# A nanobody against a transposase zinc-ribbon domain-containing protein

The target was a transposase zinc-ribbon domain-containing protein from Reyranella soli.

Target sequence: MEQELNRRTREALAMFADEVSAHRYLERVLWPDGVRCPRCRSGSRVRKLNGASTRAGTYKCYGCRKMFSLLHGTVMSSSHVPAHKWLQAIYLTDGGTRPMRPYHLHRILDVSFKTASSMMRRICEE

Starting nanobody, numbered sequentially along the chain: QVQLQESGGGLVQPGGSLRLSCAASGSTSSILRMGWYRQAPGKQRELVAAIFSFGSINYADSVKGRFTISRDNAKNTVYLQMNSLKPEDTAVYYCTARSLSGSGLYWGQGTQVTVSS

This is the structural model for those sequences.
């Protein structure tokens, strides 16, 4: 129903309004006990990178001297689409009473139709 | 990895009540949504209720006012309280979870709910 879709769209846009809020949410759910390096599993020698040239959600392990991403291992991995749009897409595509259509999703997220279709395939085919 | 264990199905008379439970185990911190789908013989699978980790809840129109979904975060368990049951509610009920990790979507094995005189 369009009224349900309009309500859920407003909720998605408010809850996942920007990359900062999206990453804060993802840090809480993916690392409830704090960030750990995926290679050496150290928590104490890891720092979040906050520089202007660094993609949000990037960390460095000083034990391994390698960087890693908050998004690694998620449906959002290796995607140029920002995380907040991915979270909006997941919310809108999953748990509704009617199937989401790529035509509506691409307009809501302000991404190309091809991008919205690709995102939905990754979300739904899982 | 998420494993889902359903319980609480059974046979009940019209107008009766049942409470379904679904306990999640494994990588449960990454669960974005838990919910219930049902499938009656000869019909397509349909959403019954969904609850998202950020608090949003959605119900199918056919169950609004009769069914209530809730979550116990300490037990990683979701419940479906089903009141005023009708023969049309007869179906296999599946617990589902959407996780941000791994493949993303998980299903329980289902529990039979039968509403009959």
């Amino acid at each position: 129903m369009e009224q349900e879709l309009n309500r859920r769209t407003r909720e998605a846009l408010a809850m996942f309004a920007d990359e900062v809020s999206a990453h804060r949410y993802l840090e809480r759910v993916l690392w409830p006990d704090g960030v750990r390096c995926p290679r050496c599993r150290s928590g104490s020698r890891v720092r979040k990178l906050n520089g202007a040239s660094t993609r949000a959600g990037t960390y460095k392990c000083y034990g391994c001297r390698k960087m890693f991403s908050l998004l690694h291992g998620t449906v959002m991995s290796s995607s140029h689409v920002p995380a907040h749009k991915w979270l909006q897409a997941i919310y809108l595509t999953d748990g509704g009473t009617r199937p989401m259509r790529p035509y509506h999703l691409h307009r809501i997220l302000d991404v190309s139709f091809k991008t919205a279709s690709s995102m939905m395939r990754r979300i739904c085919e899982e | 990895q998420v494993q889902l264990q359903e319980s609480g199905g059974g046979l009940v008379q019209p107008g009766g009540s049942l409470r379904l439970s679904c306990a999640a185990s494994g990588s449960t911190s990454s669960i974005l949504r838990m919910g219930w789908y049902r499938q009656a013989p000869g019909k397509q699978r349909e959403l019954v209720a969904a609850i998202f980790s950020f608090g949003s809840i959605n119900y199918a129109d056919s169950v609004k006012g009769r069914f209530t979904i809730s979550r116990d975060n300490a037990k990683n368990t979701v419940y479906l309280q089903m009141n005023s049951l009708k023969p049309e509610d007869t179906a296999v009920y599946y617990c589902t979870a959407r996780s941000l990790s791994g493949s993303g979507l998980y299903w329980g094995q289902g529990t039979q709910v039968t509403v009959s005189s």

All structures and effects on binding described here were predicted by computation, not measured in a laboratory.

## CDR1 and CDR2 beside the target's helices

The first round changed the nanobody's leucine 32 to tyrosine. The leucine had rested against the target's Tyr25 and Ile90. Predicted binding was reduced, so the starting design remained the baseline. Tyr32 kept Ile90 and hydrogen-bonded to the target's Asp94, but left Tyr25, suggesting that the larger ring fitted this spot poorly.

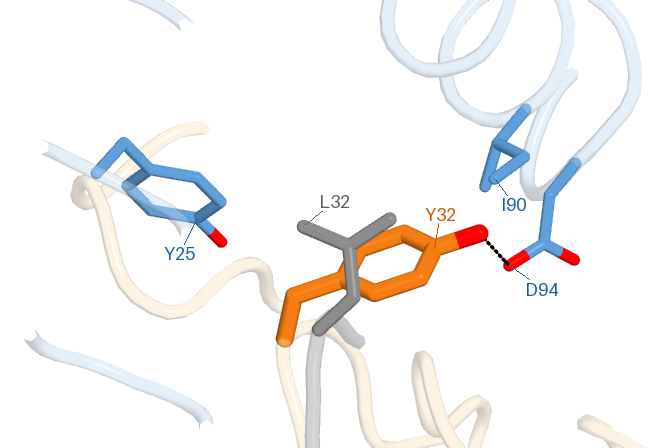
Leucine 32 (gray) to tyrosine (orange), with the target's Tyr25, Ile90 and Asp94 in blue. These views use one predicted model apiece and draw its polar contacts as dashes; the text counts only contacts that most of the models share.

Next, CDR2's serine 56, which hydrogen-bonded to the target's Glu11 and Tyr91, became histidine. The substitution was predicted to be harmless and was not kept. His56 lay against the target's Met15 and Tyr91, and this packing may have offset the lost hydrogen bonds.

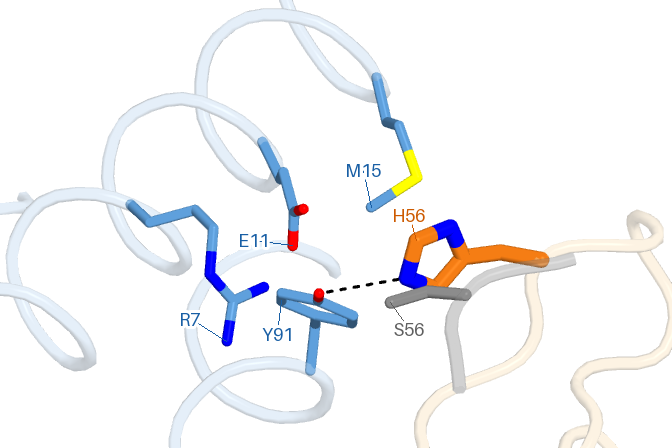
Serine 56 to histidine, near the target's Arg7, Glu11, Met15 and Tyr91.

Round three took serine 30 to asparagine in CDR1, where the serine only grazed the target's Val29 and Leu30. Predicted affinity held steady, as did the baseline. Asn30 settled against the target's Leu30, but a polar amide probably gained little from a hydrophobic neighbour.

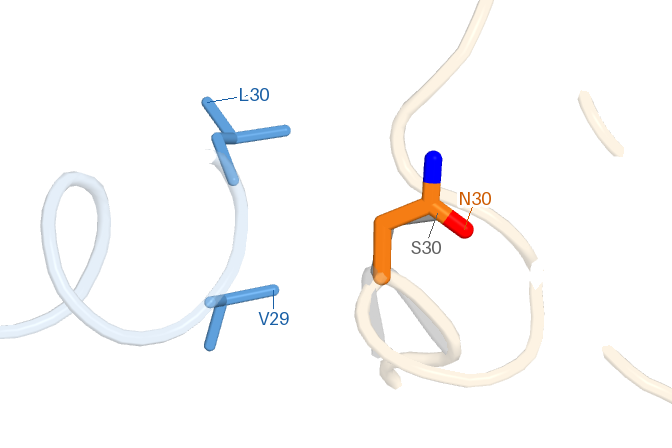
Serine 30 to asparagine, beside the target's Val29 and Leu30.

## CDR3 near the target's Val75 and Arg122

Round four changed glycine 102 to arginine. The glycine had made a backbone hydrogen bond with the target's Gly73. Predicted affinity increased, and this design became the baseline. Arg102 lay along the target's Thr74, Val75 and Arg122, while the nanobody's Leu100 gained a backbone hydrogen bond with Val75 and its Asn58 reached the target's Glu4 and Arg7. The added contacts apparently outweighed having two positive charges close together.

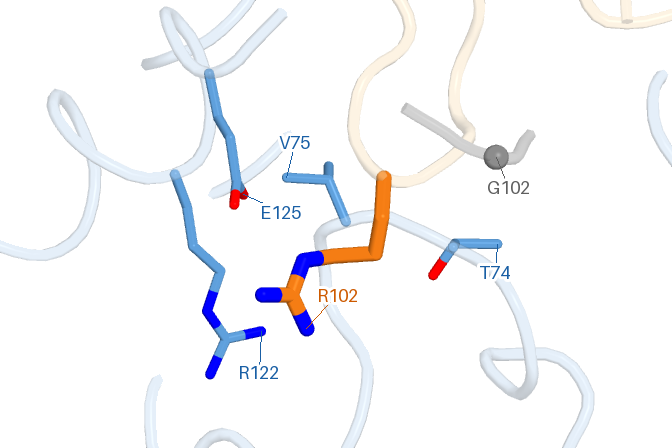
Glycine 102 to arginine, with the old binder overlaid on the new pose by the target's Thr74, Val75, Arg122 and Glu125.

## CDR2 and CDR1 around the target's Tyr91 and Tyr25

In round five, phenylalanine 52, which leaned on the target's Tyr91, became leucine. Predicted binding was essentially unchanged, and the baseline stood. The pose shifted, bringing Leu52 to the target's Met15. The nanobody's Arg33 exchanged its salt bridge with the target's Asp94 for a hydrogen bond to that residue's backbone. Gains and losses seemed to cancel.

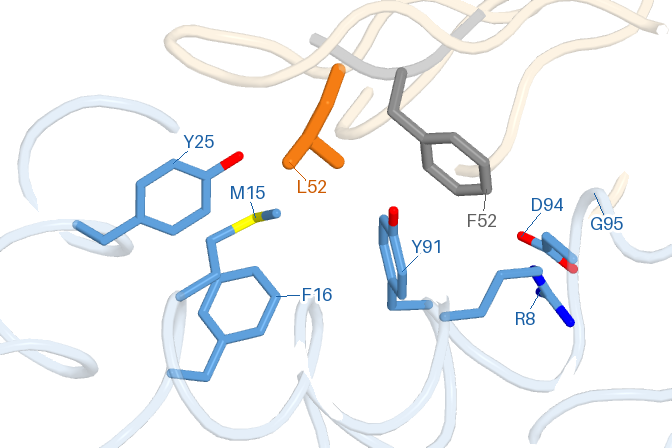
Phenylalanine 52 to leucine, among target residues including Met15, Tyr25, Tyr91 and Asp94.

Round six combined phenylalanine 52 to methionine with phenylalanine 54 to isoleucine. Both rings had touched the target's Tyr91, and Phe54 also met its Met15 and Phe16. The modelled interface deteriorated, and the pair was dropped. Met52 retained Tyr91, but Ile54 moved to the target's Tyr25, Arg28 and Val29. Leaving the hydrophobic patch was a plausible cost, although neither substitution was tested alone.

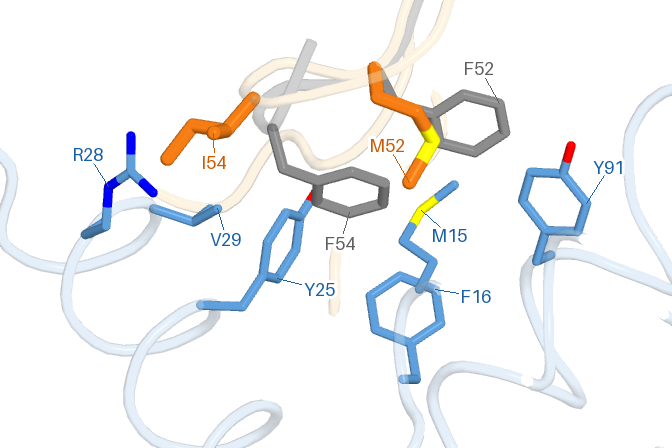
Phenylalanine 52 to methionine and phenylalanine 54 to isoleucine, with the old binder overlaid on the new pose near the target's Met15, Phe16, Tyr25 and Tyr91.

Round seven changed serine 56 to isoleucine, removing the hydroxyl that bonded to the target's Glu11 and Tyr91. Predicted affinity stayed about level, so serine remained. Ile56 nestled against the target's Glu11, Met15 and Tyr91. As with histidine, packing appeared able to replace hydrogen bonding here.

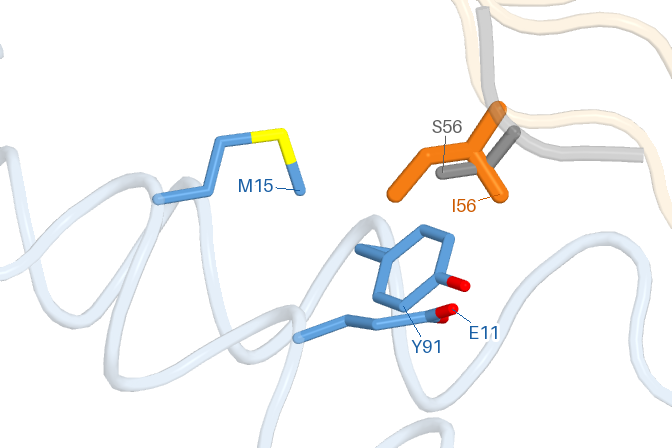
Serine 56 to isoleucine, against the target's Glu11, Met15 and Tyr91.

Round eight paired serine 30 to glycine with leucine 32 to asparagine. The serine had skimmed the target's Val29 and Leu30, while the leucine contacted its Tyr25 and Ile90. Together they were predicted to boost binding, and both entered the baseline. Gly30 took over from the nanobody's Ser29 in hydrogen-bonding to the backbone of Val29. Asn32 only brushed Tyr25 and Ile90, and the nanobody's Phe54 gained contact with Tyr25. Glycine's flexibility may have let the loop settle better, but the credit could not be divided.

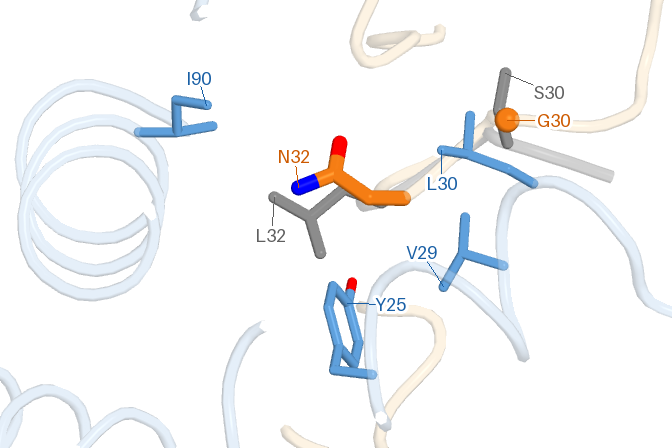
Serine 30 to glycine and leucine 32 to asparagine, by the target's Tyr25, Val29, Leu30 and Ile90.

Round nine changed serine 53, a hydrogen-bond partner of the target's Tyr25, to alanine. The modelled interface improved, and the alanine was carried forward. Its methyl group rested on Tyr25, which in this design hydrogen-bonded to the nanobody's Asn32. A small nonpolar group probably suited the tyrosine once another residue could satisfy its hydroxyl.

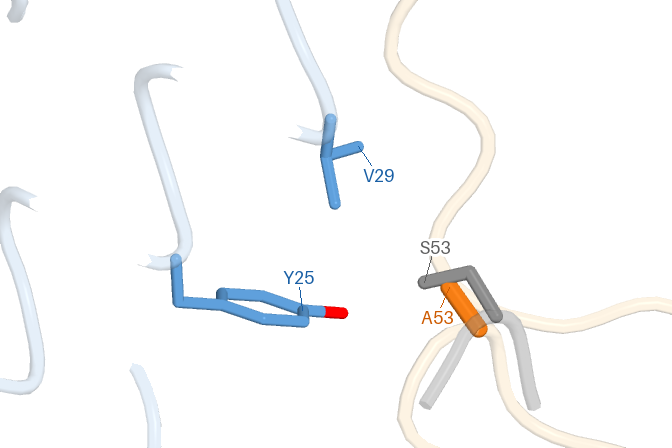
Serine 53 to alanine, next to the target's Tyr25 and Val29.

## CDR3 and the neighbouring CDR1 loop

In round ten, serine 103 became tyrosine. The serine had touched the target's terminal Glu126 and hydrogen-bonded to its backbone. Predicted binding was about the same, and the baseline was retained. Tyr103 lay against the target's Glu125 instead, apparently an even trade.

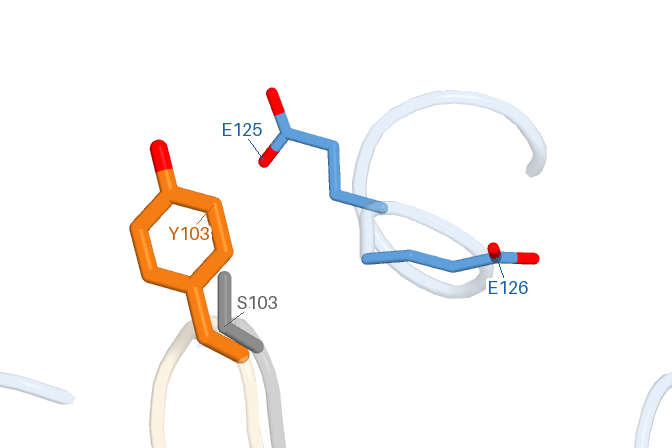
Serine 103 to tyrosine, beside the target's Glu125 and Glu126.

Round eleven joined asparagine 32 to glycine with leucine 100 to methionine. The asparagine had hydrogen-bonded to the target's Tyr25, while the leucine touched its Leu30 and made a backbone bond with its Val75. The pair was predicted to be harmful and was discarded. Met100 kept the backbone bond and reached the target's Tyr25, Leu26 and Leu87, but Gly32 made little contact, and the Arg33 salt bridge to the target's Asp94 disappeared. Lost polar contacts may have outweighed the new packing, with either substitution potentially responsible.

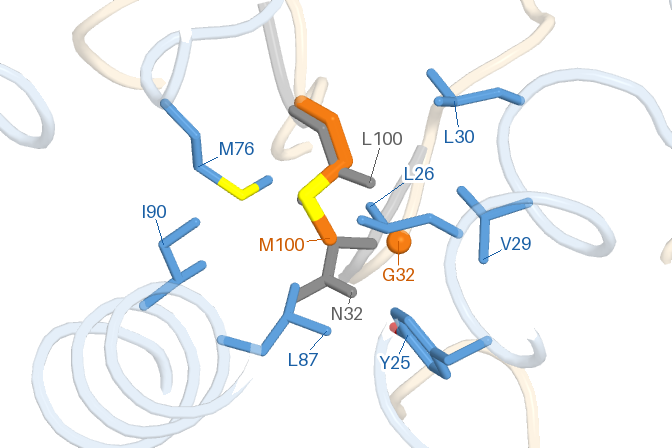
Asparagine 32 to glycine and leucine 100 to methionine, near target residues including Tyr25, Leu26, Leu30 and Leu87.

Round twelve changed arginine 33 to histidine and serine 103 to arginine. Arg33 had formed the salt bridge with the target's Asp94, and Ser103 had held its Glu126. Predicted affinity decreased, and neither was adopted. His33 offered Asp94 a hydrogen bond in place of the salt bridge, and the nanobody's Arg98 lost its packing there. Arg103 paired with the target's Glu125 but approached its positive Arg122. Either the loosened hold on Asp94 or charge repulsion could have explained the result.

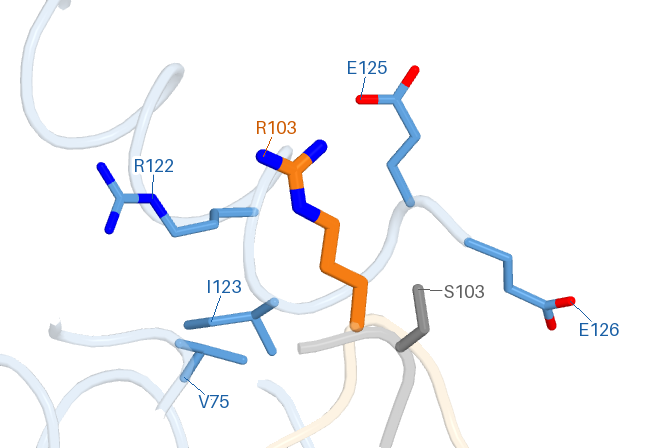
Serine 103 to arginine, near the target's Arg122, Glu125 and Glu126.

Round thirteen took isoleucine 31, which scarcely reached the target's Val29, to leucine. This was predicted to be harmless, and the baseline stayed. Leu31 was equally peripheral, so the side chain's branching probably mattered little.

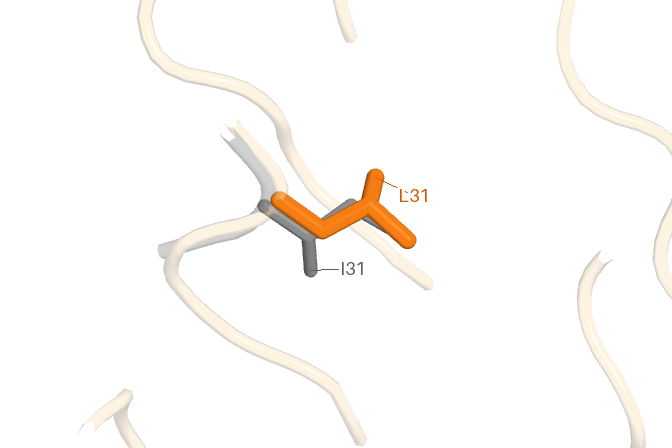
Isoleucine 31 to leucine, with no target residue close enough to be drawn.

## CDR1 and CDR2 facing the target's Val29 and Arg7

Round fourteen combined glycine 30 to valine with serine 56 to arginine. The glycine had bonded to the backbone of the target's Val29, and the serine to its Glu11 and Tyr91. Predicted binding was greatly reduced, and both were dropped. Val30 touched the target's Leu30 but lost the backbone bond. Arg56 formed a salt bridge with Glu11, yet sat near the target's like-charged Arg7, and Arg33 again lost its salt bridge to the target's Asp94. A stiffer loop and charge repulsion were both plausible causes, which this pairing could not separate.

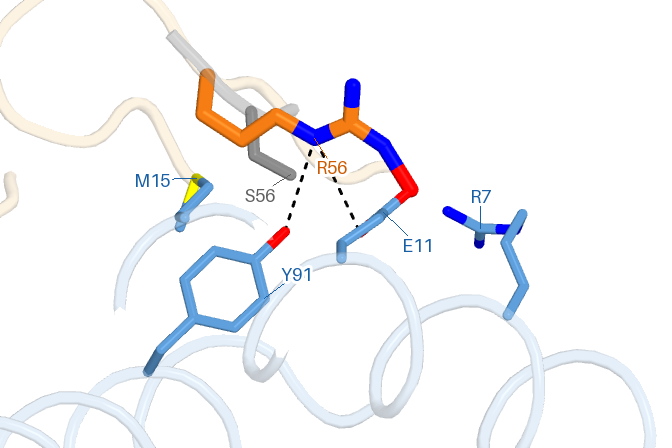
Serine 56 to arginine, among the target's Arg7, Glu11, Met15 and Tyr91.

Round fifteen changed glycine 30, the backbone partner of the target's Val29, to lysine. The substitution was predicted to diminish binding, so glycine stayed. Lys30 reached the target's Leu30 and the backbone of its Gly73, but the Val29 bond vanished, as did Ser56's hydrogen bonds in the nanobody's CDR2. Asparagine had been no worse than serine here, but replacing glycine apparently disturbed a better loop arrangement.

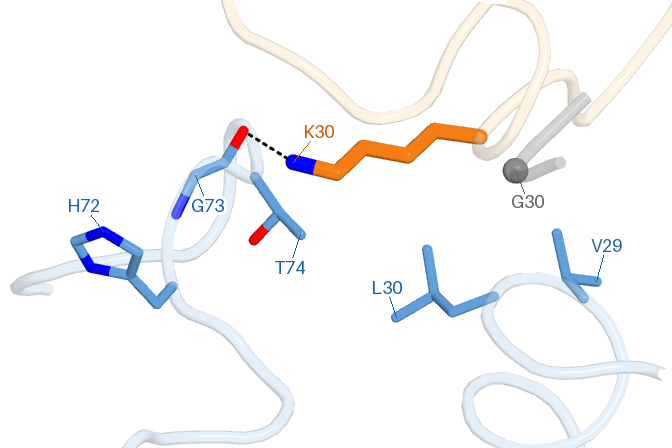
Glycine 30 to lysine, near the target's Val29, Leu30 and Gly73.

In round sixteen, isoleucine 57, only faintly in contact with the target's Arg7, became leucine. Predicted affinity did not appreciably move, and the baseline stood. Leu57 remained just as marginal, which likely explained the indifference.

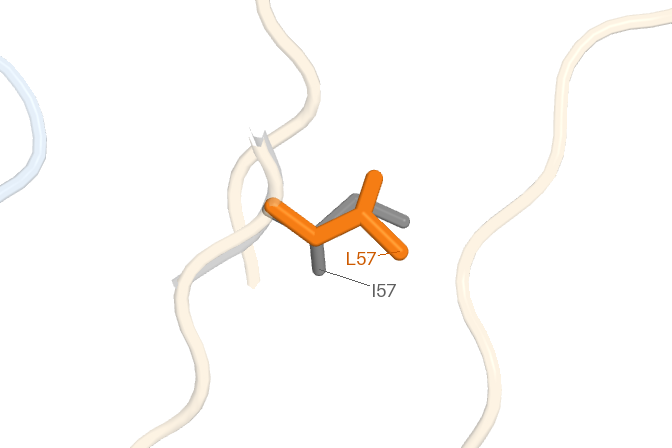
Isoleucine 57 to leucine, with no target residue near enough to be shown.

## The whole interface

The best design came from round nine and carried serine 30 to glycine, leucine 32 to asparagine, serine 53 to alanine and glycine 102 to arginine. Its predicted binding was far better than the starting design's, and its interface was modelled with confidence.

Final sequence: QVQLQESGGGLVQPGGSLRLSCAASGSTSGINRMGWYRQAPGKQRELVAAIFAFGSINYADSVKGRFTISRDNAKNTVYLQMNSLKPEDTAVYYCTARSLSRSGLYWGQGTQVTVSS

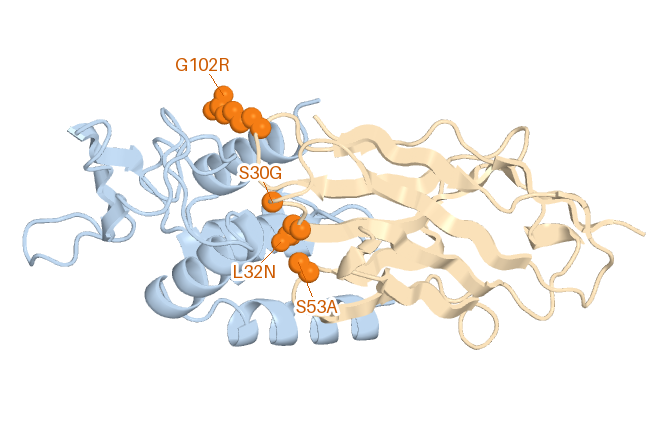
The final complex, with the target in pale blue, the nanobody in pale orange and the side chains that differ from the start as orange spheres.

The predictions favored a nanobody with small residues near the target's Val29 and Tyr25: glycine at 30 for a backbone hydrogen bond, asparagine at 32 as a polar partner and alanine at 53 for nonpolar contact. Phe54 covered the target's Met15, Phe16, Tyr25 and Tyr91, while Arg33 and Arg98 supplied positive charge to its Asp94. In CDR3, the long Arg102 side chain was favored along the target's Val75 and Arg122, beside the nanobody's Leu100 and its backbone bond to Val75.

The nanobody tolerated leucine at 31, 52 and 57, histidine or isoleucine at 56, and tyrosine at 103, without predicted gain. The predictions argued against tyrosine at 32 and lysine at 30. Less certainly, because the evidence came from paired substitutions, they discouraged valine at 30, replacing Asn32, Arg33, Phe54 or Leu100, and placing arginine at 56 or 103, where a new salt bridge came with a positive target neighbour.